Our target is diadenosine hexaphosphate hydrolase (ATP-forming), from Chloroflexota.

Here is its sequence: MNDIGALAMIFDEQGRTLLVHQTYDDCKWAFPGGRVELGEAPWEAAVRETKEETGLEVEIVRLISVYYFSDRETLGFHFLCRVIGGQMRVDGNEISEAAFFEPTQLPTPMTVPARQRLADALANCAQPTLRVYDRVEIIR

And here is the nanobody we start from: EVQLQASGGGLVQAGGSLRLSCAASRSLDEFVYLGWYRQAPGKQRELVASIIGDVLKNYPDSVKGRFAISRDNAENTVYLQMNSLKPEDTAVYYCNTLDEVLQSFWGQGTQVTVSS

A model of the two together, with the target as the first chain:
Amino acid sequence: MNDIGALAMIFDEQGRTLLVHQTYDDCKWAFPGGRVELGEAPWEAAVRETKEETGLEVEIVRLISVYYFSDRETLGFHFLCRVIGGQMRVDGNEISEAAFFEPTQLPTPMTVPARQRLADALANCAQPTLRVYDRVEIIR
Amino acid sequence: EVQLQASGGGLVQAGGSLRLSCAASRSLDEFVYLGWYRQAPGKQRELVASIIGDVLKNYPDSVKGRFAISRDNAENTVYLQMNSLKPEDTAVYYCNTLDEVLQSFWGQGTQVTVSS
Repeated sequence: MNDIGALAMIFDEQGRTLLVHQTYDDCKWAFPGGRVELGEAPWEAAVRETKEETGLEVEIVRLISVYYFSDRETLGFHFLCRVIGGQMRVDGNEISEAAFFEPTQLPTPMTVPARQRLADALANCAQPTLRVYDRVEIIR
Repeated sequence: EVQLQASGGGLVQAGGSLRLSCAASRSLDEFVYLGWYRQAPGKQRELVASIIGDVLKNYPDSVKGRFAISRDNAENTVYLQMNSLKPEDTAVYYCNTLDEVLQSFWGQGTQVTVSS
């Protein structure tokens, strides 16, 4: 059974993007998001996970990209989102902090696909970008 | 390899204007991000203007309303129009691009000096 993930990509007025610092595994920086639950659509999961991880309420603007990770049989959906409410508060359990970063000064560690998600959002093509990865490299 | 050549710096009186140019060796359509940064002595490099895609422009509050970034795709050139210059704008100014895999390219700096 393939896992499905959903992420929210949020930019502030200075064009910086919101990332969260995970407390597990390699303690990577990543976009807010997580696994899609049974009976849930990917866009619902992106909204729910963003609220859970950061306290922010967001709405979907558009689908930016869909990635398939063939080595893990995982499908990821990546949405451009806009903040419509809430107050920034990290959950403290799986996320240690959240911050906005300039695209030219991204934190480490991050995965190569995480950085590519940002590049696809910046390109902002009319159609969602589809990509396949057969491995995940970490930029430290 | 991408080459970026920034020019147009110089000495100007407070309240004056300058236009910086950054010529790229490749089509600007190959980049997902175009930006201008500056670095004053003893300070960290800071963003002063950016273009994401071909329409979204961003400015920090310190220059908003005074600086304007633009692009000329036919000439592969990014511009920074700087108006109402203040002594605090004195810095070396750098242009920057990101390609579709976020590889970063920087030009050599051009000095801007604003006298009081």

Numbering runs sequentially along each chain, with no antibody scheme. The site on the target comprises a helix running from Arg115 to Ala123 with Asn124 just beyond, a loop carrying Pro103 and Thr104, and the turn around Glu13 and Gln14.

Everything you'll hear, structures and outcomes alike, is a computer prediction of binding, with nothing measured. A script picks the swaps, and each variant is compared with the best design so far, which I'll call the parent sequence.

## Position 32

We begin with methionine in place of the binder's Val32, a CDR1 residue resting against the target's Leu122 and Ala123. So, this variant versus the parent sequence: it is predicted to bind far more weakly. The model no longer settles on a convincing pose. My inference is that a short side chain fits against this helix where a long one cannot.

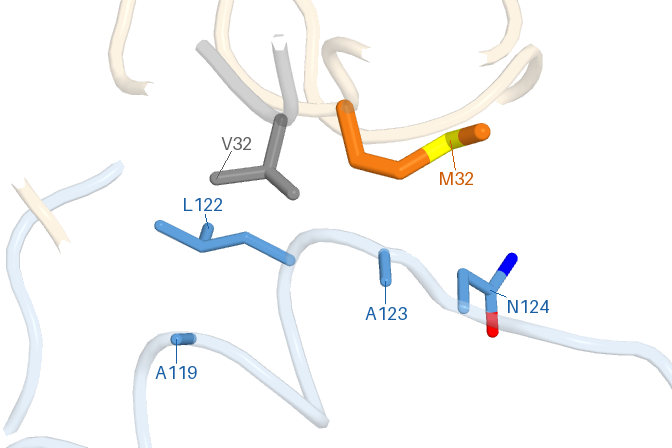
Methionine in place of Val32 near the target's Ala119, Leu122, Ala123 and Asn124, with the old side chain gray, the new one orange and target residues blue. Each close-up shows one of several predicted models, with close polar atoms joined by dashes; the text counts only contacts that most of the models share.

## Position 56

Next comes arginine in place of Leu56, in CDR2, where the leucine has no lasting contact with the target. One would expect this variant to bind more tightly, and it becomes the parent sequence. The arginine finds no steady partner here either, so the contacts don't explain the gain.

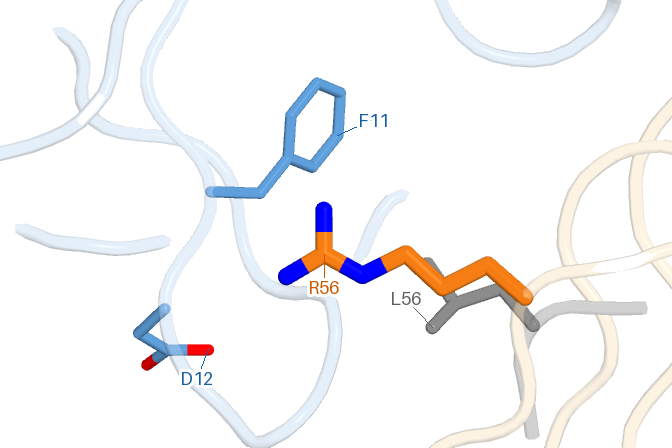
Arginine in place of Leu56, with the target's Phe11 and Asp12.

## Positions 33, 59 and 96

Now we put phenylalanine in place of Tyr33, histidine in place of Tyr59 and alanine in place of Asn96. Tyr33 lies against the target's Pro103 and Thr104, Tyr59 grazes Glu13 and Gln14, and Asn96 brushes Thr104. With these swaps, the prediction is that the binder plausibly does worse, so we drop them. Phe33 keeps both contacts, while the other two positions lose their light ones. Those losses or the missing Tyr33 hydroxyl could be responsible.

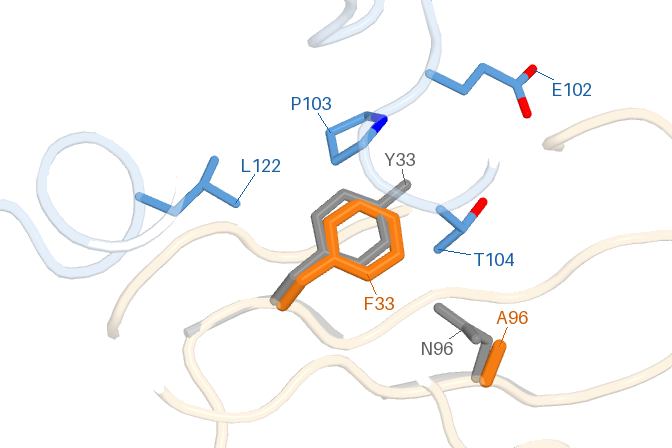
Phenylalanine in place of Tyr33 and alanine in place of Asn96, with the target's Glu102, Pro103, Thr104 and Leu122.

## Position 52

Consider leucine in place of Ile52, a CDR2 residue that leans on the target's Leu122. Variant versus parent sequence: predicted binding is about the same, and isoleucine stays. The leucine holds Leu122 and also reaches Phe11 and Gly15. Touching more residues, it seems, need not make a better interface.

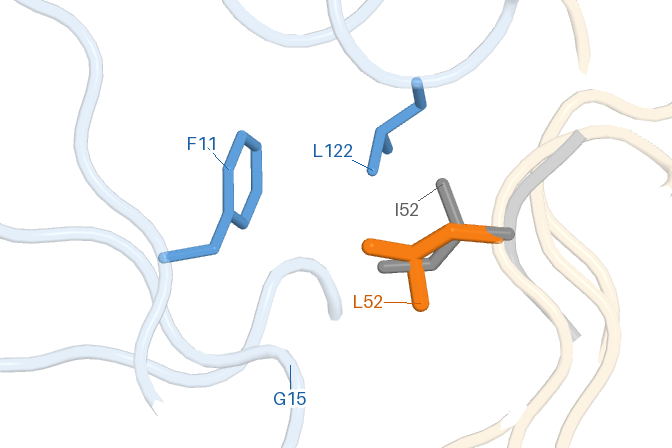
Leucine in place of Ile52, with the target's Phe11, Gly15 and Leu122.

## Position 98

Over in CDR3, we try valine in place of Leu98, which sits against the target's Pro103 and Thr104. We would expect much weaker binding from this variant, and we keep leucine. Valine loses Pro103 and only skims Thr104. It is still hydrophobic, but one carbon shorter, and probably cannot span the gap to that loop.

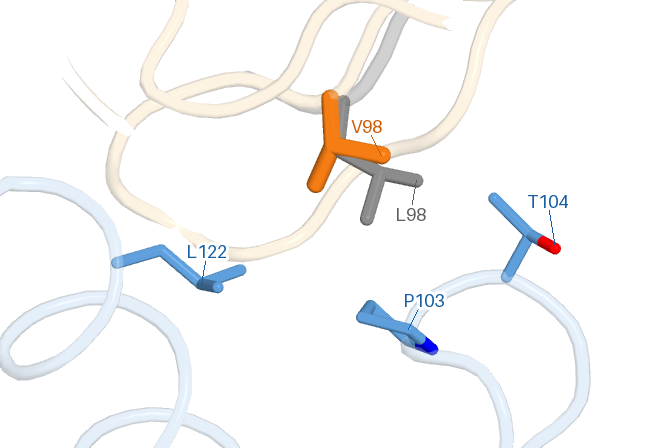
Valine in place of Leu98, with the target's Pro103, Thr104 and Leu122.

## Position 102

Staying in CDR3, take tyrosine in place of Leu102, which nestles among Arg115, Leu118 and Ala119 of the target helix. With tyrosine there, the modelled binding is far worse, and the swap is discarded.

The tyrosine hydrogen-bonds to the backbone of the target's Pro103 and contacts Leu106, Arg115 and Ala119. But Leu118 is lost, the pose shifts, and the binder's Leu98 comes off Pro103. The ring is probably too large to fit without displacing the nanobody.

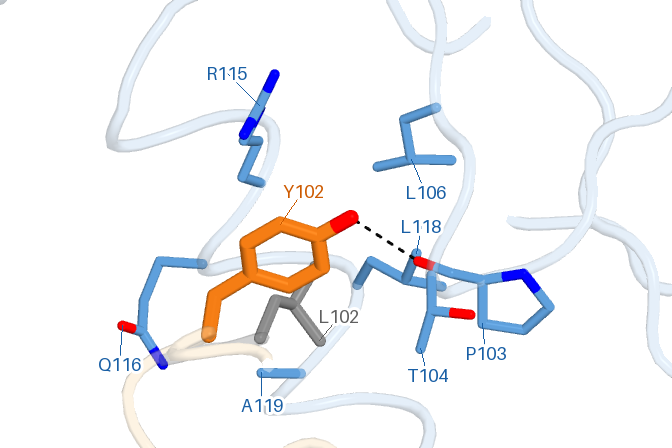
Tyrosine in place of Leu102, with target residues including Pro103, Leu106, Arg115, Leu118 and Ala119.

## Position 101

Next door, we have alanine in place of Val101, which only just reaches the target's Gln116. So, against the parent sequence, this variant is predicted to bind more weakly, and valine stays. Alanine makes no steady contact, although the binder's Leu47 now meets the target's Gln14. Perhaps valine's light touch matters, or its branching helps shape CDR3.

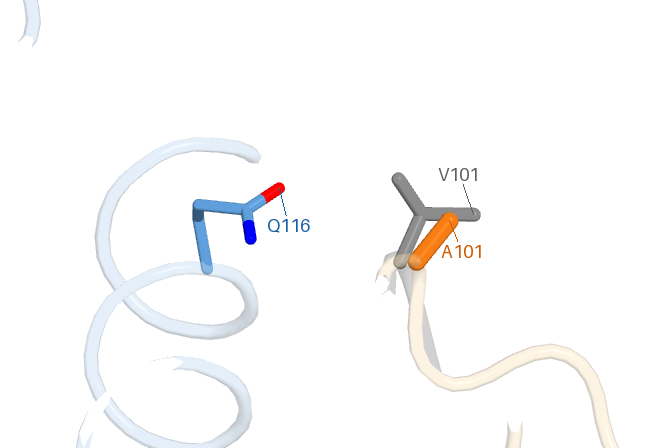
Alanine in place of Val101, with the target's Gln116.

## Positions 52, 58 and 99

This variant has alanine in place of Ile52, phenylalanine in place of Asn58 and asparagine in place of Asp99. In the parent sequence, Ile52 contacts the target's Leu122, Asn58 contacts Gln14, and Asp99, in CDR3, has no steady partner. One would expect tighter binding here, and we carry all three swaps forward.

Phe58 spreads across the target's Glu13, Gln14 and Gly15, as a flat ring can over a turn. Ala52 hardly reaches Leu122, but the binder's Tyr33 now settles against it. Asn99 remains without a partner. Either packing change could help, and this variant alone cannot divide the credit.

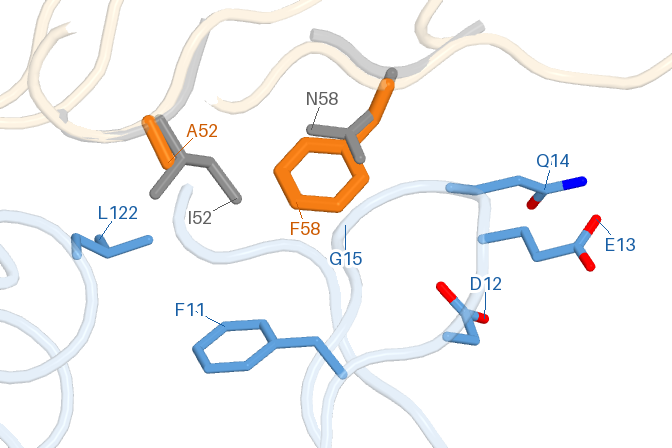
Phenylalanine in place of Asn58 and alanine in place of Ile52, with the target's Phe11 through Gly15 and Leu122.

## Positions 30, 52 and 56

Now take aspartate in place of Glu30, threonine in place of Ala52 and isoleucine in place of Arg56. Glu30 has no steady contact, and Ala52 grazes the target's Leu122. Arg56, in the current parent sequence, hydrogen-bonds to the backbone of Ala121 and Leu122 and rests on Asn124. With these swaps in place, predicted binding is far worse, and none is kept.

Asp30 still has no partner. Thr52 presses on Leu122, while the binder's Tyr33 lets go of it. Ile56 merely brushes Asn124, and its side chain cannot hydrogen-bond. Arginine suits the exposed carbonyls at a helix end, so its loss is a likely contributor.

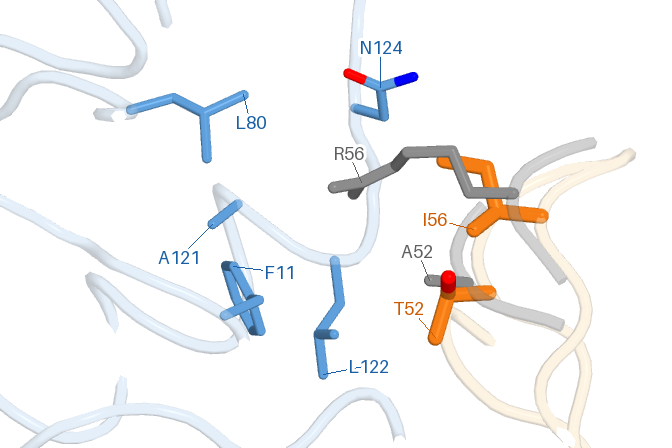
Isoleucine in place of Arg56 and threonine in place of Ala52, with the target's Phe11, Leu80, Ala121, Leu122 and Asn124.

## Position 52 again

What about isoleucine in place of Ala52, with its faint touch on the target's Leu122? Variant versus parent sequence: the computed binding is weaker, so alanine remains. Isoleucine regains its contact with Leu122, and again the binder's Tyr33 loses its own. This single swap suggests that, in the present background, a small residue helps by leaving Leu122 accessible to the tyrosine.

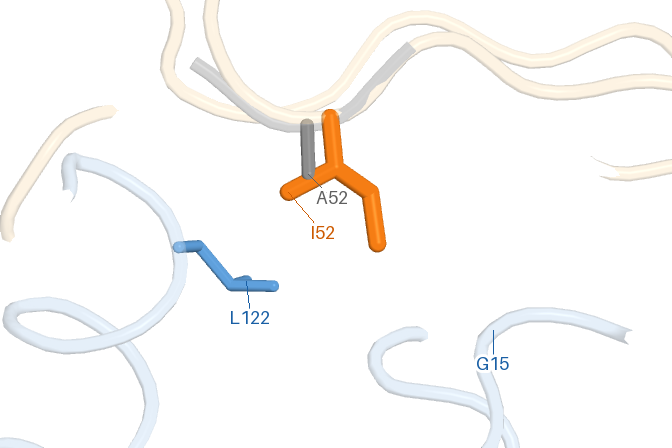
Isoleucine in place of Ala52, with the target's Gly15 and Leu122.

## Positions 58 and 98

Here we pair tryptophan in place of Phe58 with serine in place of Leu98. The phenylalanine covers the target's Glu13 to Gly15, and the leucine covers Pro103 and Thr104. We would expect far weaker binding, and the pair is set aside. No reliable pose emerges. Given the valine result, shrinking position 98 could be enough, so we cannot judge tryptophan itself.

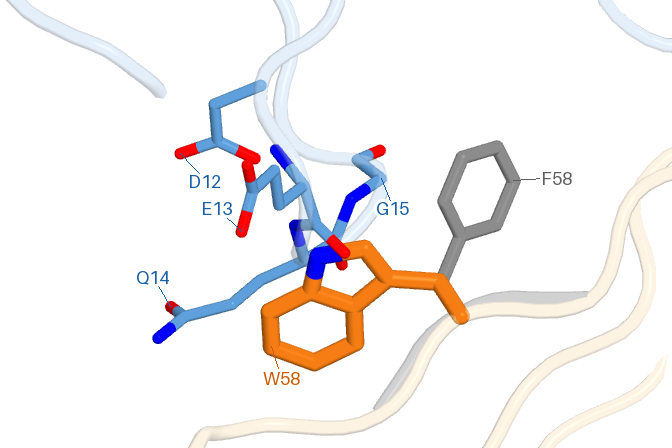
Tryptophan in place of Phe58, laid onto the earlier design's pose, with the target's Asp12, Glu13, Gln14 and Gly15.

## Position 29

Back in CDR1, we put leucine in place of Asp29, which holds no steady contact with the target. With leucine in, the binder is predicted to do about as well, and the parent sequence stands. Leucine finds no partner either, which is presumably why trading a charge for a hydrophobic group matters so little.

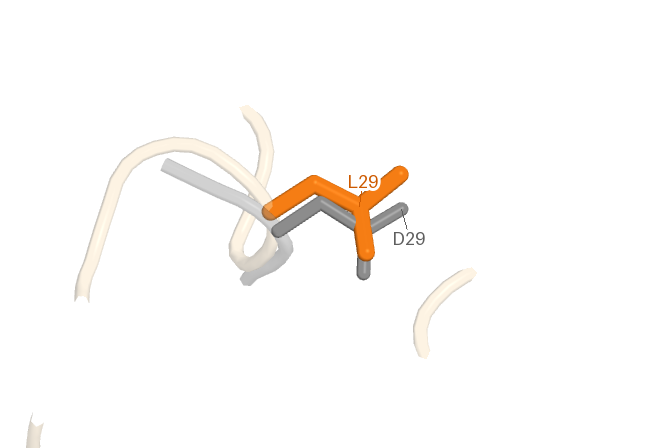
Leucine in place of Asp29, with no target residue close enough to draw.

## Positions 56 and 98

Next is isoleucine in place of Arg56, together with asparagine in place of Leu98. The arginine engages the target's Ala121, Leu122 and Asn124, and the leucine lies on Pro103 and Thr104. So, compared with the parent sequence, predicted binding is much weaker, and we keep neither. The model cannot place this binder with confidence. Both swaps remove the chemistry that held a contact, and either or both could be the cause.

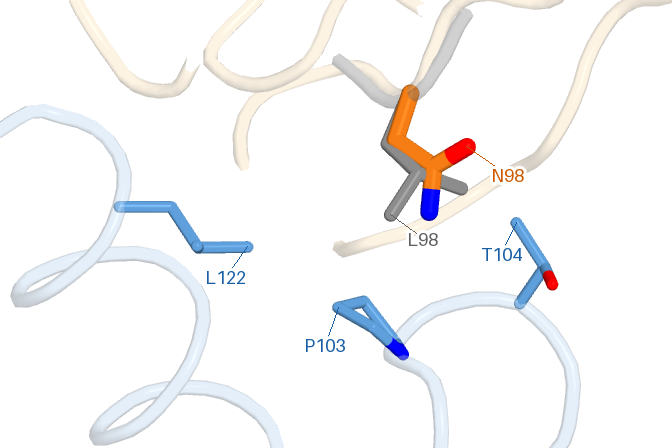
Asparagine in place of Leu98, with the target's Pro103, Thr104 and Leu122.

## Position 59

Now consider lysine in place of Tyr59, the CDR2 residue that skims the target's Glu13 and Gln14. One would expect this variant to bind far more weakly, so tyrosine stays.

Lys59 makes a backbone-to-backbone hydrogen bond with Glu13, and the binder's Leu47 picks up Gln14. Meanwhile, the target's Thr104 loses its contact with the binder's Tyr33, and both its packing and its hydrogen bond with the framework's Tyr37. The gains at the turn apparently cannot pay for that.

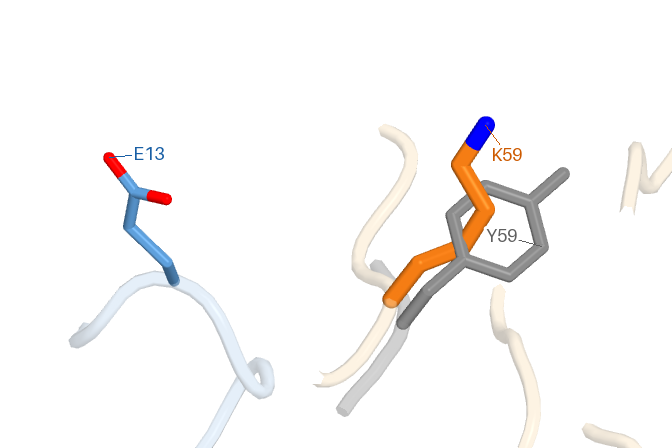
Lysine in place of Tyr59, with the target's Glu13.

## Position 98 again

We try methionine in place of Leu98, the residue lying against the target's Pro103 and Thr104. With methionine there, the binder is modelled as far worse, and leucine is retained. Yet methionine keeps both contacts, and the binder's Trp106 adds one with Thr104. The contacts don't account for this, though leucine's branched, less flexible shape may fit more snugly.

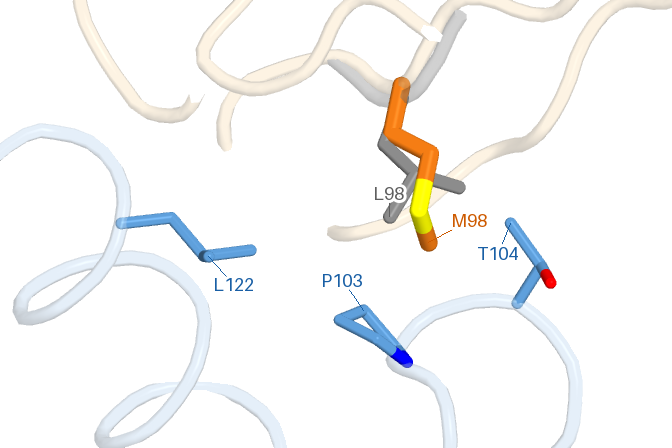
Methionine in place of Leu98, with the target's Pro103, Thr104 and Leu122.

## Positions 55 and 100

Take glycine in place of Val55, in CDR2, and serine in place of Glu100, in CDR3. Val55 has no steady contact, while Glu100 hydrogen-bonds through its backbone to the target's Gln116. Variant versus parent sequence: it is predicted to bind more tightly, and both swaps go forward.

Serine keeps that backbone bond, and glycine has no partner. The gains appear elsewhere. The binder's Asp54 forms a backbone-to-backbone hydrogen bond with Leu122 and another hydrogen bond with Asn124, and its Val32 reaches Ala119. Glycine may let CDR2 bend toward the helix end, but we cannot separate its effect from serine's.

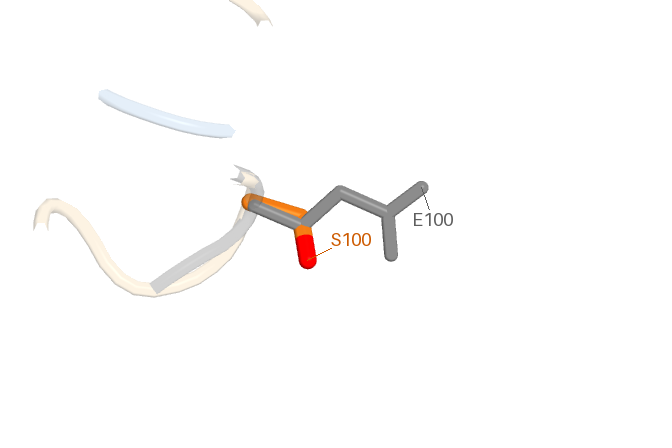
Serine in place of Glu100, with no target residue close enough to draw.

## Positions 52, 98 and 100

Here we combine leucine in place of Ala52, serine in place of Leu98 and leucine in place of Ser100. The old residues respectively graze the target's Leu122, cover Pro103 and Thr104, and bond through the backbone to Gln116. We would expect much weaker binding, and the parent sequence is unchanged.

Leu100 preserves the backbone bond, but Ser98 scarcely reaches Thr104. Leu52 contacts Leu122, which the binder's Tyr33 again loses. Tyr37's packing on Thr104 also goes, as does a salt bridge between the binder's Lys64 and the target's Glu13. Earlier variants make positions 52 and 98 the likelier suspects.

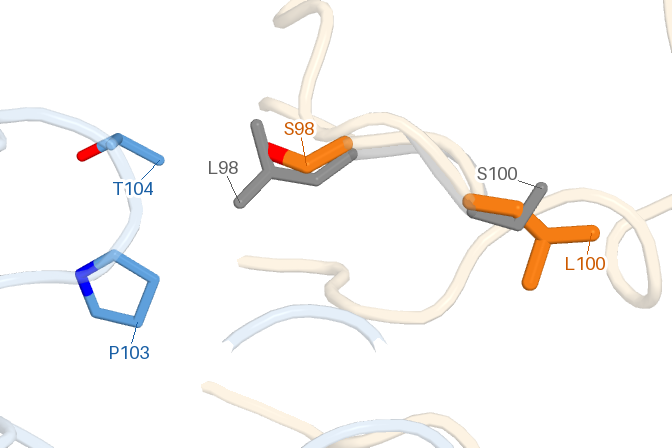
Leucine in place of Ser100 and serine in place of Leu98, with the target's Pro103 and Thr104.

## What this target wants

The best design overall carries Ala52, Gly55, Arg56, Phe58, Asn99 and Ser100. It has a confidently modelled interface and is predicted to bind far better than our starting nanobody.

Its sequence is: EVQLQASGGGLVQAGGSLRLSCAASRSLDEFVYLGWYRQAPGKQRELVASIAGDGRKFYPDSVKGRFAISRDNAENTVYLQMNSLKPEDTAVYYCNTLNSVLQSFWGQGTQVTVSS

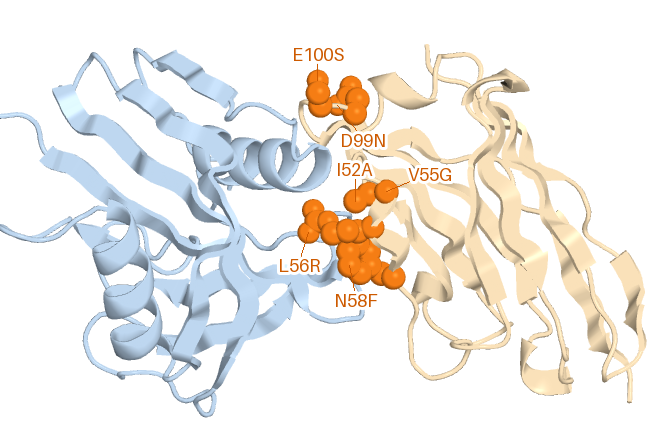
The whole final complex, with the target pale blue, the binder pale orange and the side chains that differ from the start as orange spheres.

Along the target helix, the predictions favor compact hydrophobic side chains: the binder's Val32 against Ala119, Leu122 and Ala123, and its Leu102 against Arg115, Leu118 and Ala119. On the target's Pro103 and Thr104, they favor leucine specifically at position 98, alongside the ring of Tyr33, with Tyr37 hydrogen-bonding to the threonine.

At the helix end, the favored design uses hydrogen bonds from the binder's Gly53, Asp54 and Arg56, with a small residue at 52 so that Tyr33 can reach Leu122. At the target's turn, it offers the aromatic Phe58 to Gln14 and Gly15, and the positive Lys64 to Glu13. Position 100 holds Gln116 through its backbone, whichever side chain was tried.

The predictions argue against lengthening Val32, enlarging Leu102, trimming Val101, or replacing Leu98 or Tyr59. Above all, they warn against buying a new contact at the cost of the existing ones on Pro103 and Thr104.